User: The target is an ArpU family phage transcriptional regulator from Lactobacillus: MSDKTVMDAKTFFKTYFDRLIRISGYSFADLMPTNINNLQLRDNGYSNEIKQAERVIHCVAKAINDSKSEPRKPYKAILTGVYLKNELNWEVRNEIGYSNTRYYVLKKQALEEFAERFNYYAVQEGISSLIELS

The starting nanobody, numbered sequentially, is: DVQLVESGGGLVQPGGSLRLSCAASGDIKGFFSMGWYRQAPGKQRELVATIYFIGTTNYADSVKGRFTISRDNAKNTVYLQMNSLRPEDTAVYYCNAEIVTESDEMVLYWGQGTLVTVSS

Predicted complex (target, then binder):
């Protein structure tokens, strides 16, 4: 019987993400969209723990890379700024030019799209039976 | 506030089997990991098995092929199936878990332990 872990994207980023980055041996910069073509499975004697963390991290990077990047839906900028560059919310808000209220609506929408994209890539990475975001 | 309670320890003959359980209760939003450690008299506590939230498992070399860790997320419970038991498996077995609380803190908890004795 498979025992899948289900959580919302905000909890994942806040609580699990930093630990998984460290386990996988990646840096936050490795997950930037500009580095998407450098993602490869690394298996030089790594444990199953490291390999599974790597697959989760690949799903994160791919989901962020596929996020919308439009003037009215700047989700990629929000996700990269907050979660990969560790910028403060007000810094990202100022960069994309939105009011505080509108920014948090956009951030919520960005996380919702991220969760959907993450789950799509989890199927491709063979981990959809292990983890699901919402 | 979280409690971990182990059960299933006891006396068993060499070659026998036991199944340990560790039930978690309290302020639990999720788990990062759950695992089993053991400590024989006069020895350091050592890892036996861990299961991570993404389903991967890790075992000490001394138990590979004999012990299996599993979990039931609905019951907040981890299990250790111990087969082909040997006298050197005699120890107090402790459950631990890295638990995510409702306030999104990750906290490590330990159980009080359950004694396993493997003797003729």
């Amino acid at each position: 019987m498979s025992d899948k872990t289900v959580m919302d994207a905000k909890t994942f980023f806040k609580t699990y993400f930093d630990r998984l980055i460290r386990i996988s041996g990646y840096s936050f910069a490795d997950l930037m969209p500009t580095n998407i073509n450098n993602l490869q499975l690394r298996d030089n004697g790594y444990s199953n723990e490291i390999k599974q963390a790597e697959r989760v991290i690949h799903c994160v990077a791919k989901a962020i890379n596929d996020s919308k990047s439009e003037p009215r839906k700047p989700y990629k900028a929000i996700l990269t700024g907050v979660y990969l560059k560790n910028e403060l919310n007000w810094e990202v808000r100022n960069e994309i030019g939105y009011s505080n209220t509108r920014y948090y609506v956009l951030k919520k929408q960005a996380l919702e799209e991220f969760a959907e994209r993450f789950n799509y890539y989890a199927v491709q990475e063979g981990i959809s039976s292990l983890i699901e975001l919402s | 506030d979280v409690q971990l309670v182990e059960s299933g320890g006891g006396l068993v003959q060499p070659g026998g089997s036991l199944r340990l359980s560790c039930a978690a209760s309290g302020d639990i939003k999720g788990f990062f990991s759950m695992g089993w450690y053991r400590q024989a008299p006069g020895k350091q506590r050592e890892l036996v098995a861990t299961i991570y939230f993404i389903g991967t498992t890790n075992y000490a070399d001394s138990v590979k092929g004999r012990f299996t860790i599993s979990r039931d997320n609905a019951k907040n419970t981890v299990y250790l199936q111990m087969n082909s038991l040997r006298p050197e498996d005699t120890a107090v077995y402790y459950c631990n878990a890295e638990i995510v609380t409702e306030s999104d803190e990750m906290v490590l908890y330990w159980g009080q332990g359950t004694l396993v004795t493997v003797s003729s």

Reply: All structures and outcomes here are model predictions, plausible but unconfirmed by experiment.

User: What does F31T in CDR1 do?

Reply: Predicted binding is greatly reduced. F31 hydrogen-bonds to target Y16 through its backbone, and the mutant has no reliable placement. Threonine has the same backbone, so the ring may support the loop's shape.

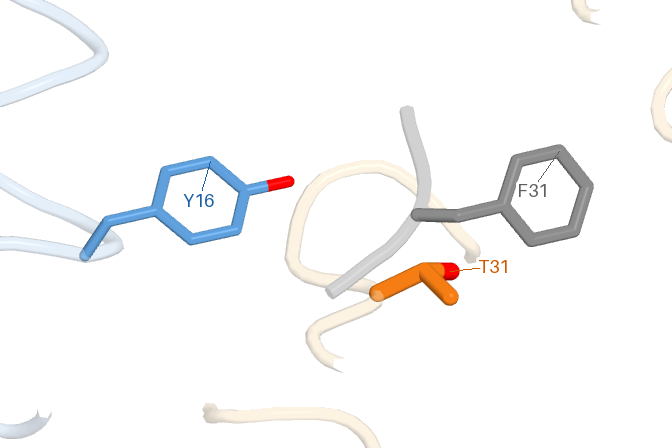
F31T beside target Y16, with the old side chain gray, the new one orange and target residues blue. Only one of the repeated predictions is pictured each time, with dashes for its possible hydrogen bonds; the text goes by what most predictions agree on, which may be fewer bonds.

User: And I54Y in CDR2?

Reply: Predicted affinity increases, and this mutant becomes the template for further substitutions. Isoleucine rests against target Q52. Tyrosine also reaches L20, A53 and V56 and hydrogen-bonds to the backbone of E49, suggesting that its long ring and polar tip suit this site.

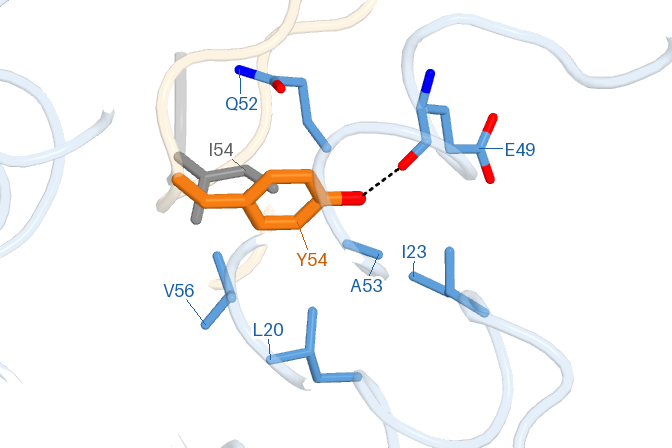
I54Y with target L20, E49, Q52, A53 and V56.

User: How does F32W in CDR1 fare?

Reply: It is predicted to be helpful and joins the template. Both rings lie against target Y16, R19, L20 and I23, so the contacts alone don't explain the gain. The broader tryptophan may cover this helical surface more fully.

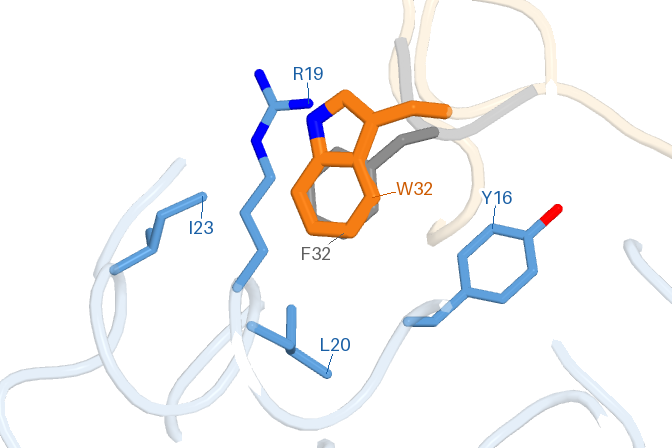
F32W with target Y16, R19, L20 and I23.

User: What about Y52F in CDR2?

Reply: Predicted binding is essentially unchanged, and the template keeps Y52. Phenylalanine loses the hydrogen bond to target E49 but still leans on that residue, so the hydroxyl seems dispensable.

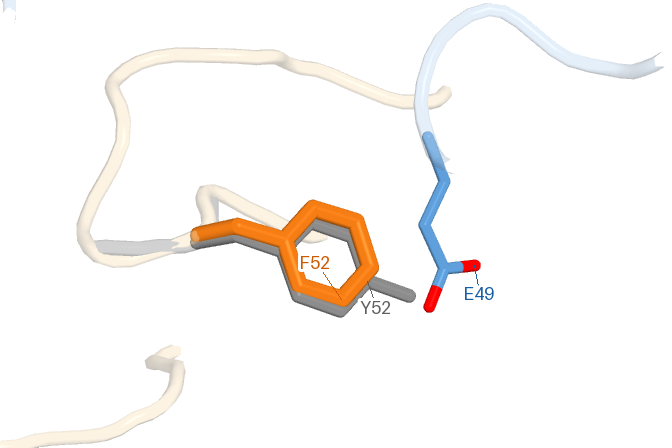
Y52F beside target E49.

User: And E98Q in CDR3?

Reply: This mutant is predicted to bind more weakly. E98 forms a salt bridge with target R19, which glutamine only grazes. As the two side chains are similar in size, the charge is probably what matters.

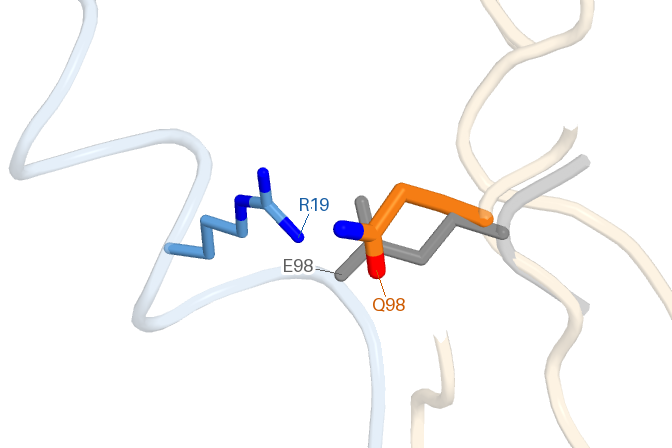
E98Q beside target R19.

User: What happens with G30M in CDR1?

Reply: Predicted affinity decreases sharply. G30 only brushes target Y16, and with methionine the model finds no convincing complex. There may be no room for a side chain, or the loop may need glycine's flexibility.

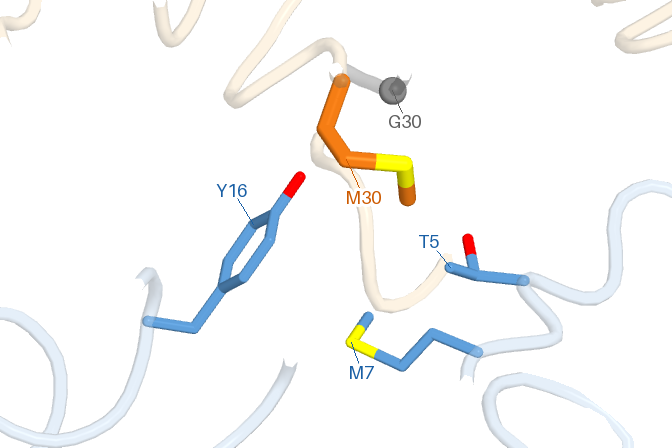
G30M with target T5, M7 and Y16.

User: And its neighbor, K29Y?

Reply: The substitution is predicted to be harmless but brings no gain, so K29 stays. Lysine touches and hydrogen-bonds to target T11, while tyrosine makes no lasting contact. Binder D104 also loses its salt bridge to target K14, so neither link appears essential.

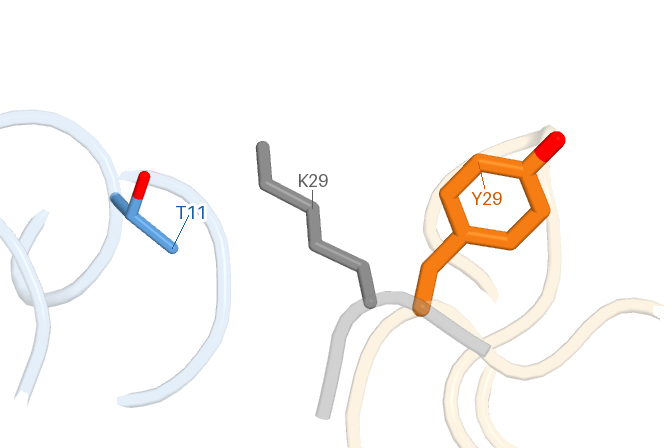
K29Y beside target T11.

User: How about F53Y with G55S in CDR2?

Reply: The pair scores far below the template, with no dependable binding arrangement. In the template, F53 nestles among target T5, M7, Y16, L20 and I131, and its backbone hydrogen-bonds to T5. G55 skims target L130. A hydroxyl in that largely nonpolar pocket could be costly, as could a side chain at 55, but this mutant cannot separate the two.

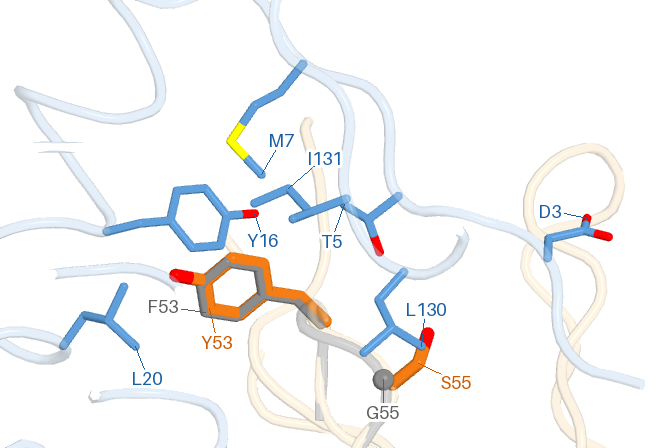
F53Y and G55S with target T5, M7, Y16, L20, L130 and I131.

User: What does F53L do?

Reply: It is predicted to be very harmful, leaving the nanobody without a clear position on the target. Leucine is hydrophobic too, but probably cannot fill the pocket as the flat ring does.

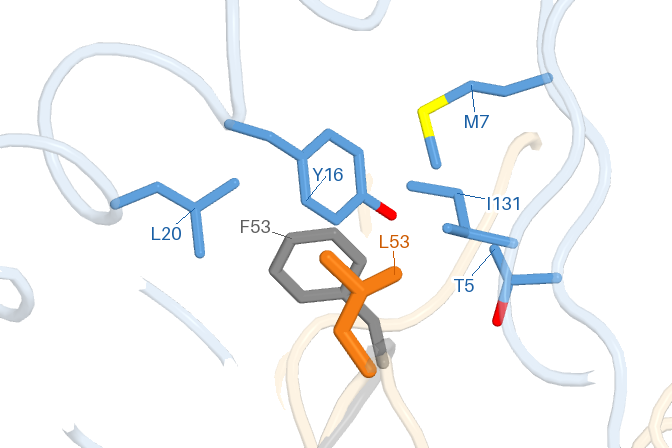
F53L with target T5, M7, Y16, L20 and I131.

User: And D104S in CDR3?

Reply: Predicted binding is reduced. Aspartate lies against target K14, forms a salt bridge with it and hydrogen-bonds to T15. The short, neutral serine holds neither residue, and losing both together likely explains the decline.

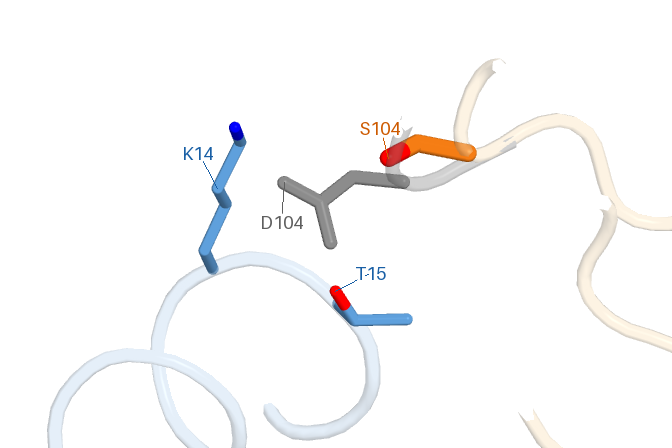
D104S with target K14 and T15.

User: What about F53M?

Reply: The mutant is predicted to bind much more weakly. Methionine keeps the backbone bond to target T5 and the packing with M7 and Y16, but no longer packs against T5, L20 or I131. Binder CDR3 also loses contacts with target T15. A flexible chain seems a poor substitute for the ring.

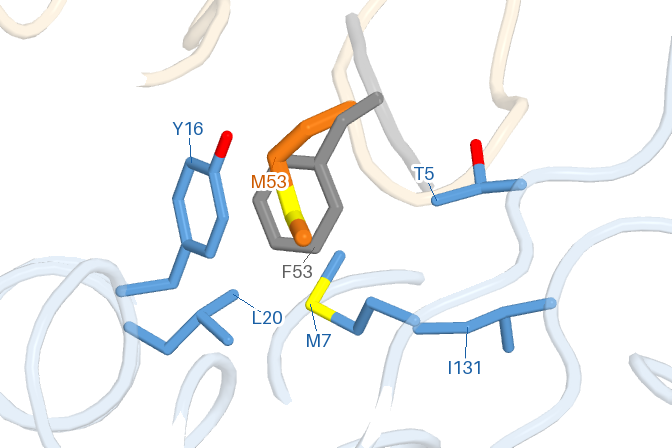
F53M with target T5, M7, Y16, L20 and I131.

User: And Y54L with T56S in CDR2?

Reply: Together they score below the template. Leucine touches target Q52, V56 and I131 but gives up tyrosine's contacts with L20, E49 and A53, including the hydrogen bond. T56 meets target N48, E49 and Q52, whereas serine keeps only N48. Either substitution could contribute.

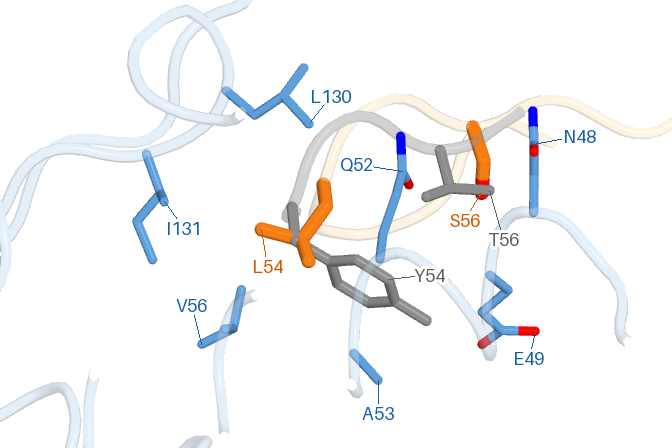
Y54L and T56S with target N48, E49, Q52, A53, V56 and I131.

User: How does Y52L with E98V fare?

Reply: Predicted affinity decreases greatly. L52 still touches target E49, without the hydrogen bond, and V98 loses the R19 salt bridge and all stable contact. The lost charge plausibly contributes, as with E98Q, but the share due to losing the ring at 52 is unknown.

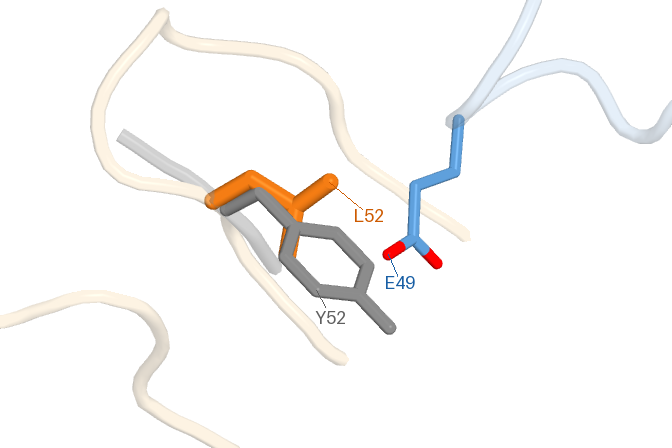
Y52L beside target E49.

User: What does G55E do?

Reply: Predicted binding is strongly reduced. Glutamate presses against target L130, which glycine hardly reaches, so an added contact need not help. A charge beside leucine may be unfavorable, or this CDR2 turn may require glycine.

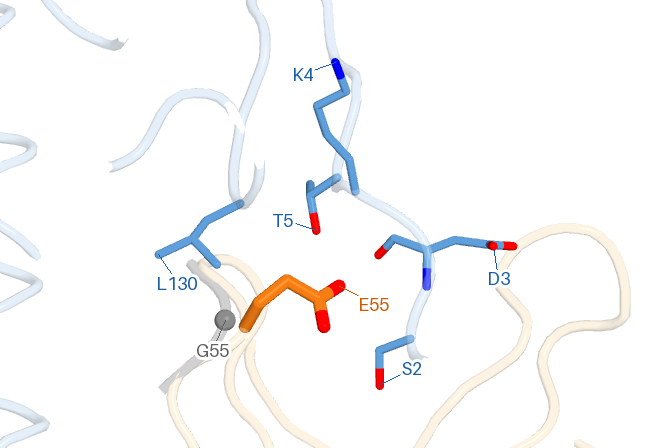
G55E with target D3, K4, T5 and L130.

User: And G30R with D104L?

Reply: The combination is predicted to be very harmful, and no credible complex emerges. It replaces the glycine near target Y16 and removes the carboxylate that engages K14 and T15. Earlier substitutions at each position were unfavorable, so both may play a part.

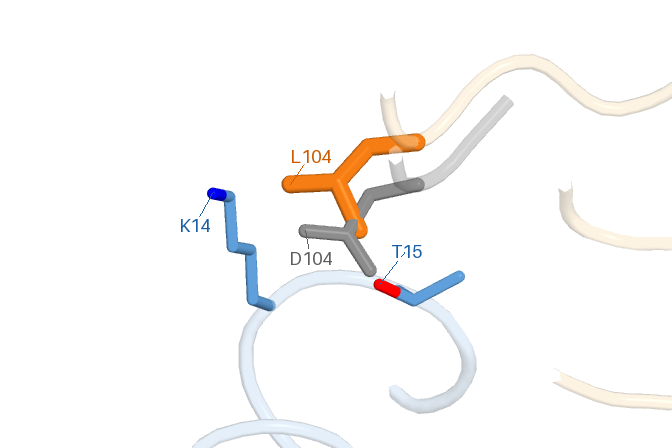
D104L, overlaid on the template's pose, with target K14 and T15.

User: What about Y54L alone?

Reply: It is predicted to bind more weakly. Leucine again meets target Q52, V56 and I131 in place of tyrosine's wider contacts and hydrogen bond, and binder Y52 loses hold of target E49. This substitution could therefore account for the earlier decline with T56S.

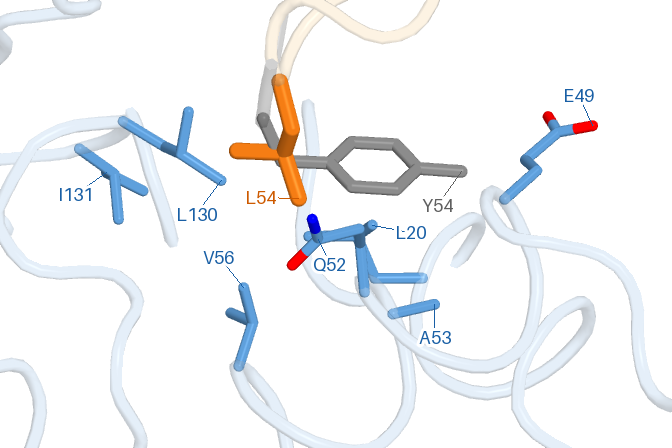
Y54L with target L20, E49, Q52, A53, V56 and I131.

User: And T56S with N58D in CDR2?

Reply: Predicted binding is improved, and both enter the template. Where threonine only packed, serine hydrogen-bonds to the backbone of target N48 and E49 while still touching Q52. N58 scarcely reaches E49, and D58 puts a like charge near it, which would normally repel. The new hydrogen bonds may outweigh that, but neither substitution is tested alone.

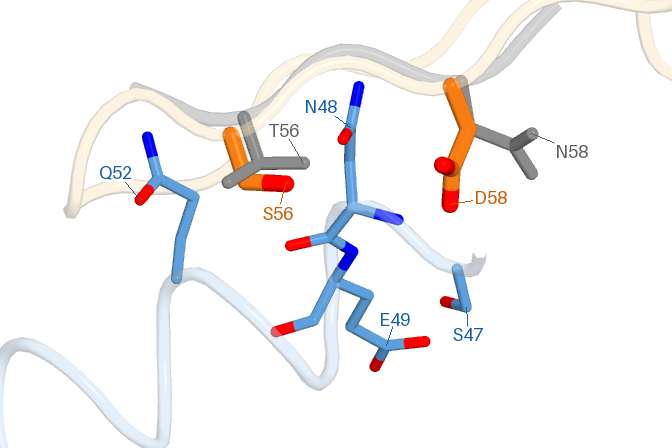
T56S and N58D with target N48, E49 and Q52.

User: What happens with Y54V?

Reply: It scores far below the template. Valine keeps target Q52 and V56 but loses L20, A53 and E49, and binder S56 loses its hydrogen bonds. Binder W32 gains one to target E49, evidently too little to compensate. Valine is probably too short to span the site.

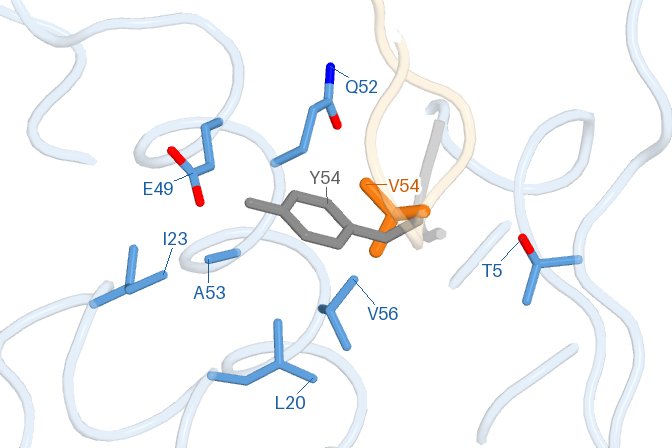
Y54V with target L20, E49, Q52, A53 and V56.

User: Which design is best overall?

Reply: The one carrying F32W, I54Y, T56S and N58D, which has a confidently modelled interface and is predicted to bind far more tightly than the starting nanobody.

Its sequence is: DVQLVESGGGLVQPGGSLRLSCAASGDIKGFWSMGWYRQAPGKQRELVATIYFYGSTDYADSVKGRFTISRDNAKNTVYLQMNSLRPEDTAVYYCNAEIVTESDEMVLYWGQGTLVTVSS

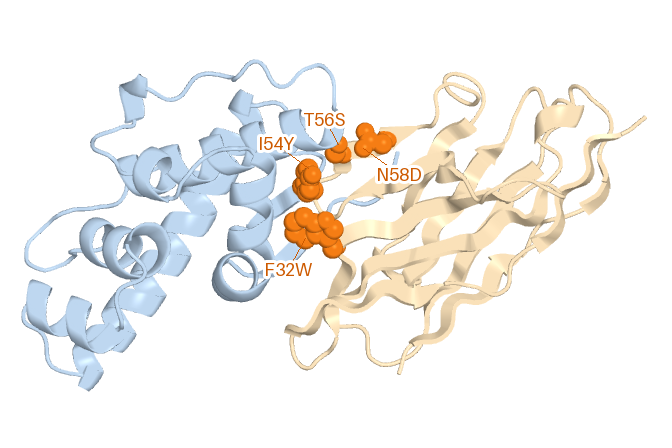
The final complex, with the target pale blue, the binder pale orange and the substituted side chains as orange spheres.

User: So what does this target want from a binder?

Reply: The predictions favor an aromatic core around target Y16 and L20. That means tryptophan at binder position 32, phenylalanine at 53 in the pocket lined by target M7 and I131, and tyrosine at 54 reaching the helix that bears E49 to V56.

Around that core they favor acidic side chains at 98 and 104, facing target R19 and K14/T15, and S56 with D58 as a pair near target N48 and E49. Binder R71 and N73 hydrogen-bond to the target's N-terminal segment, and V100 and M106 cover target T15 and Y16, though these positions are untested.

Position 29 tolerates tyrosine, and 52 tolerates phenylalanine. The predictions argue against aliphatic side chains at 53 or 54, neutralizing 98 or 104, trading F31 for threonine, and putting bulky residues in place of G30 or G55.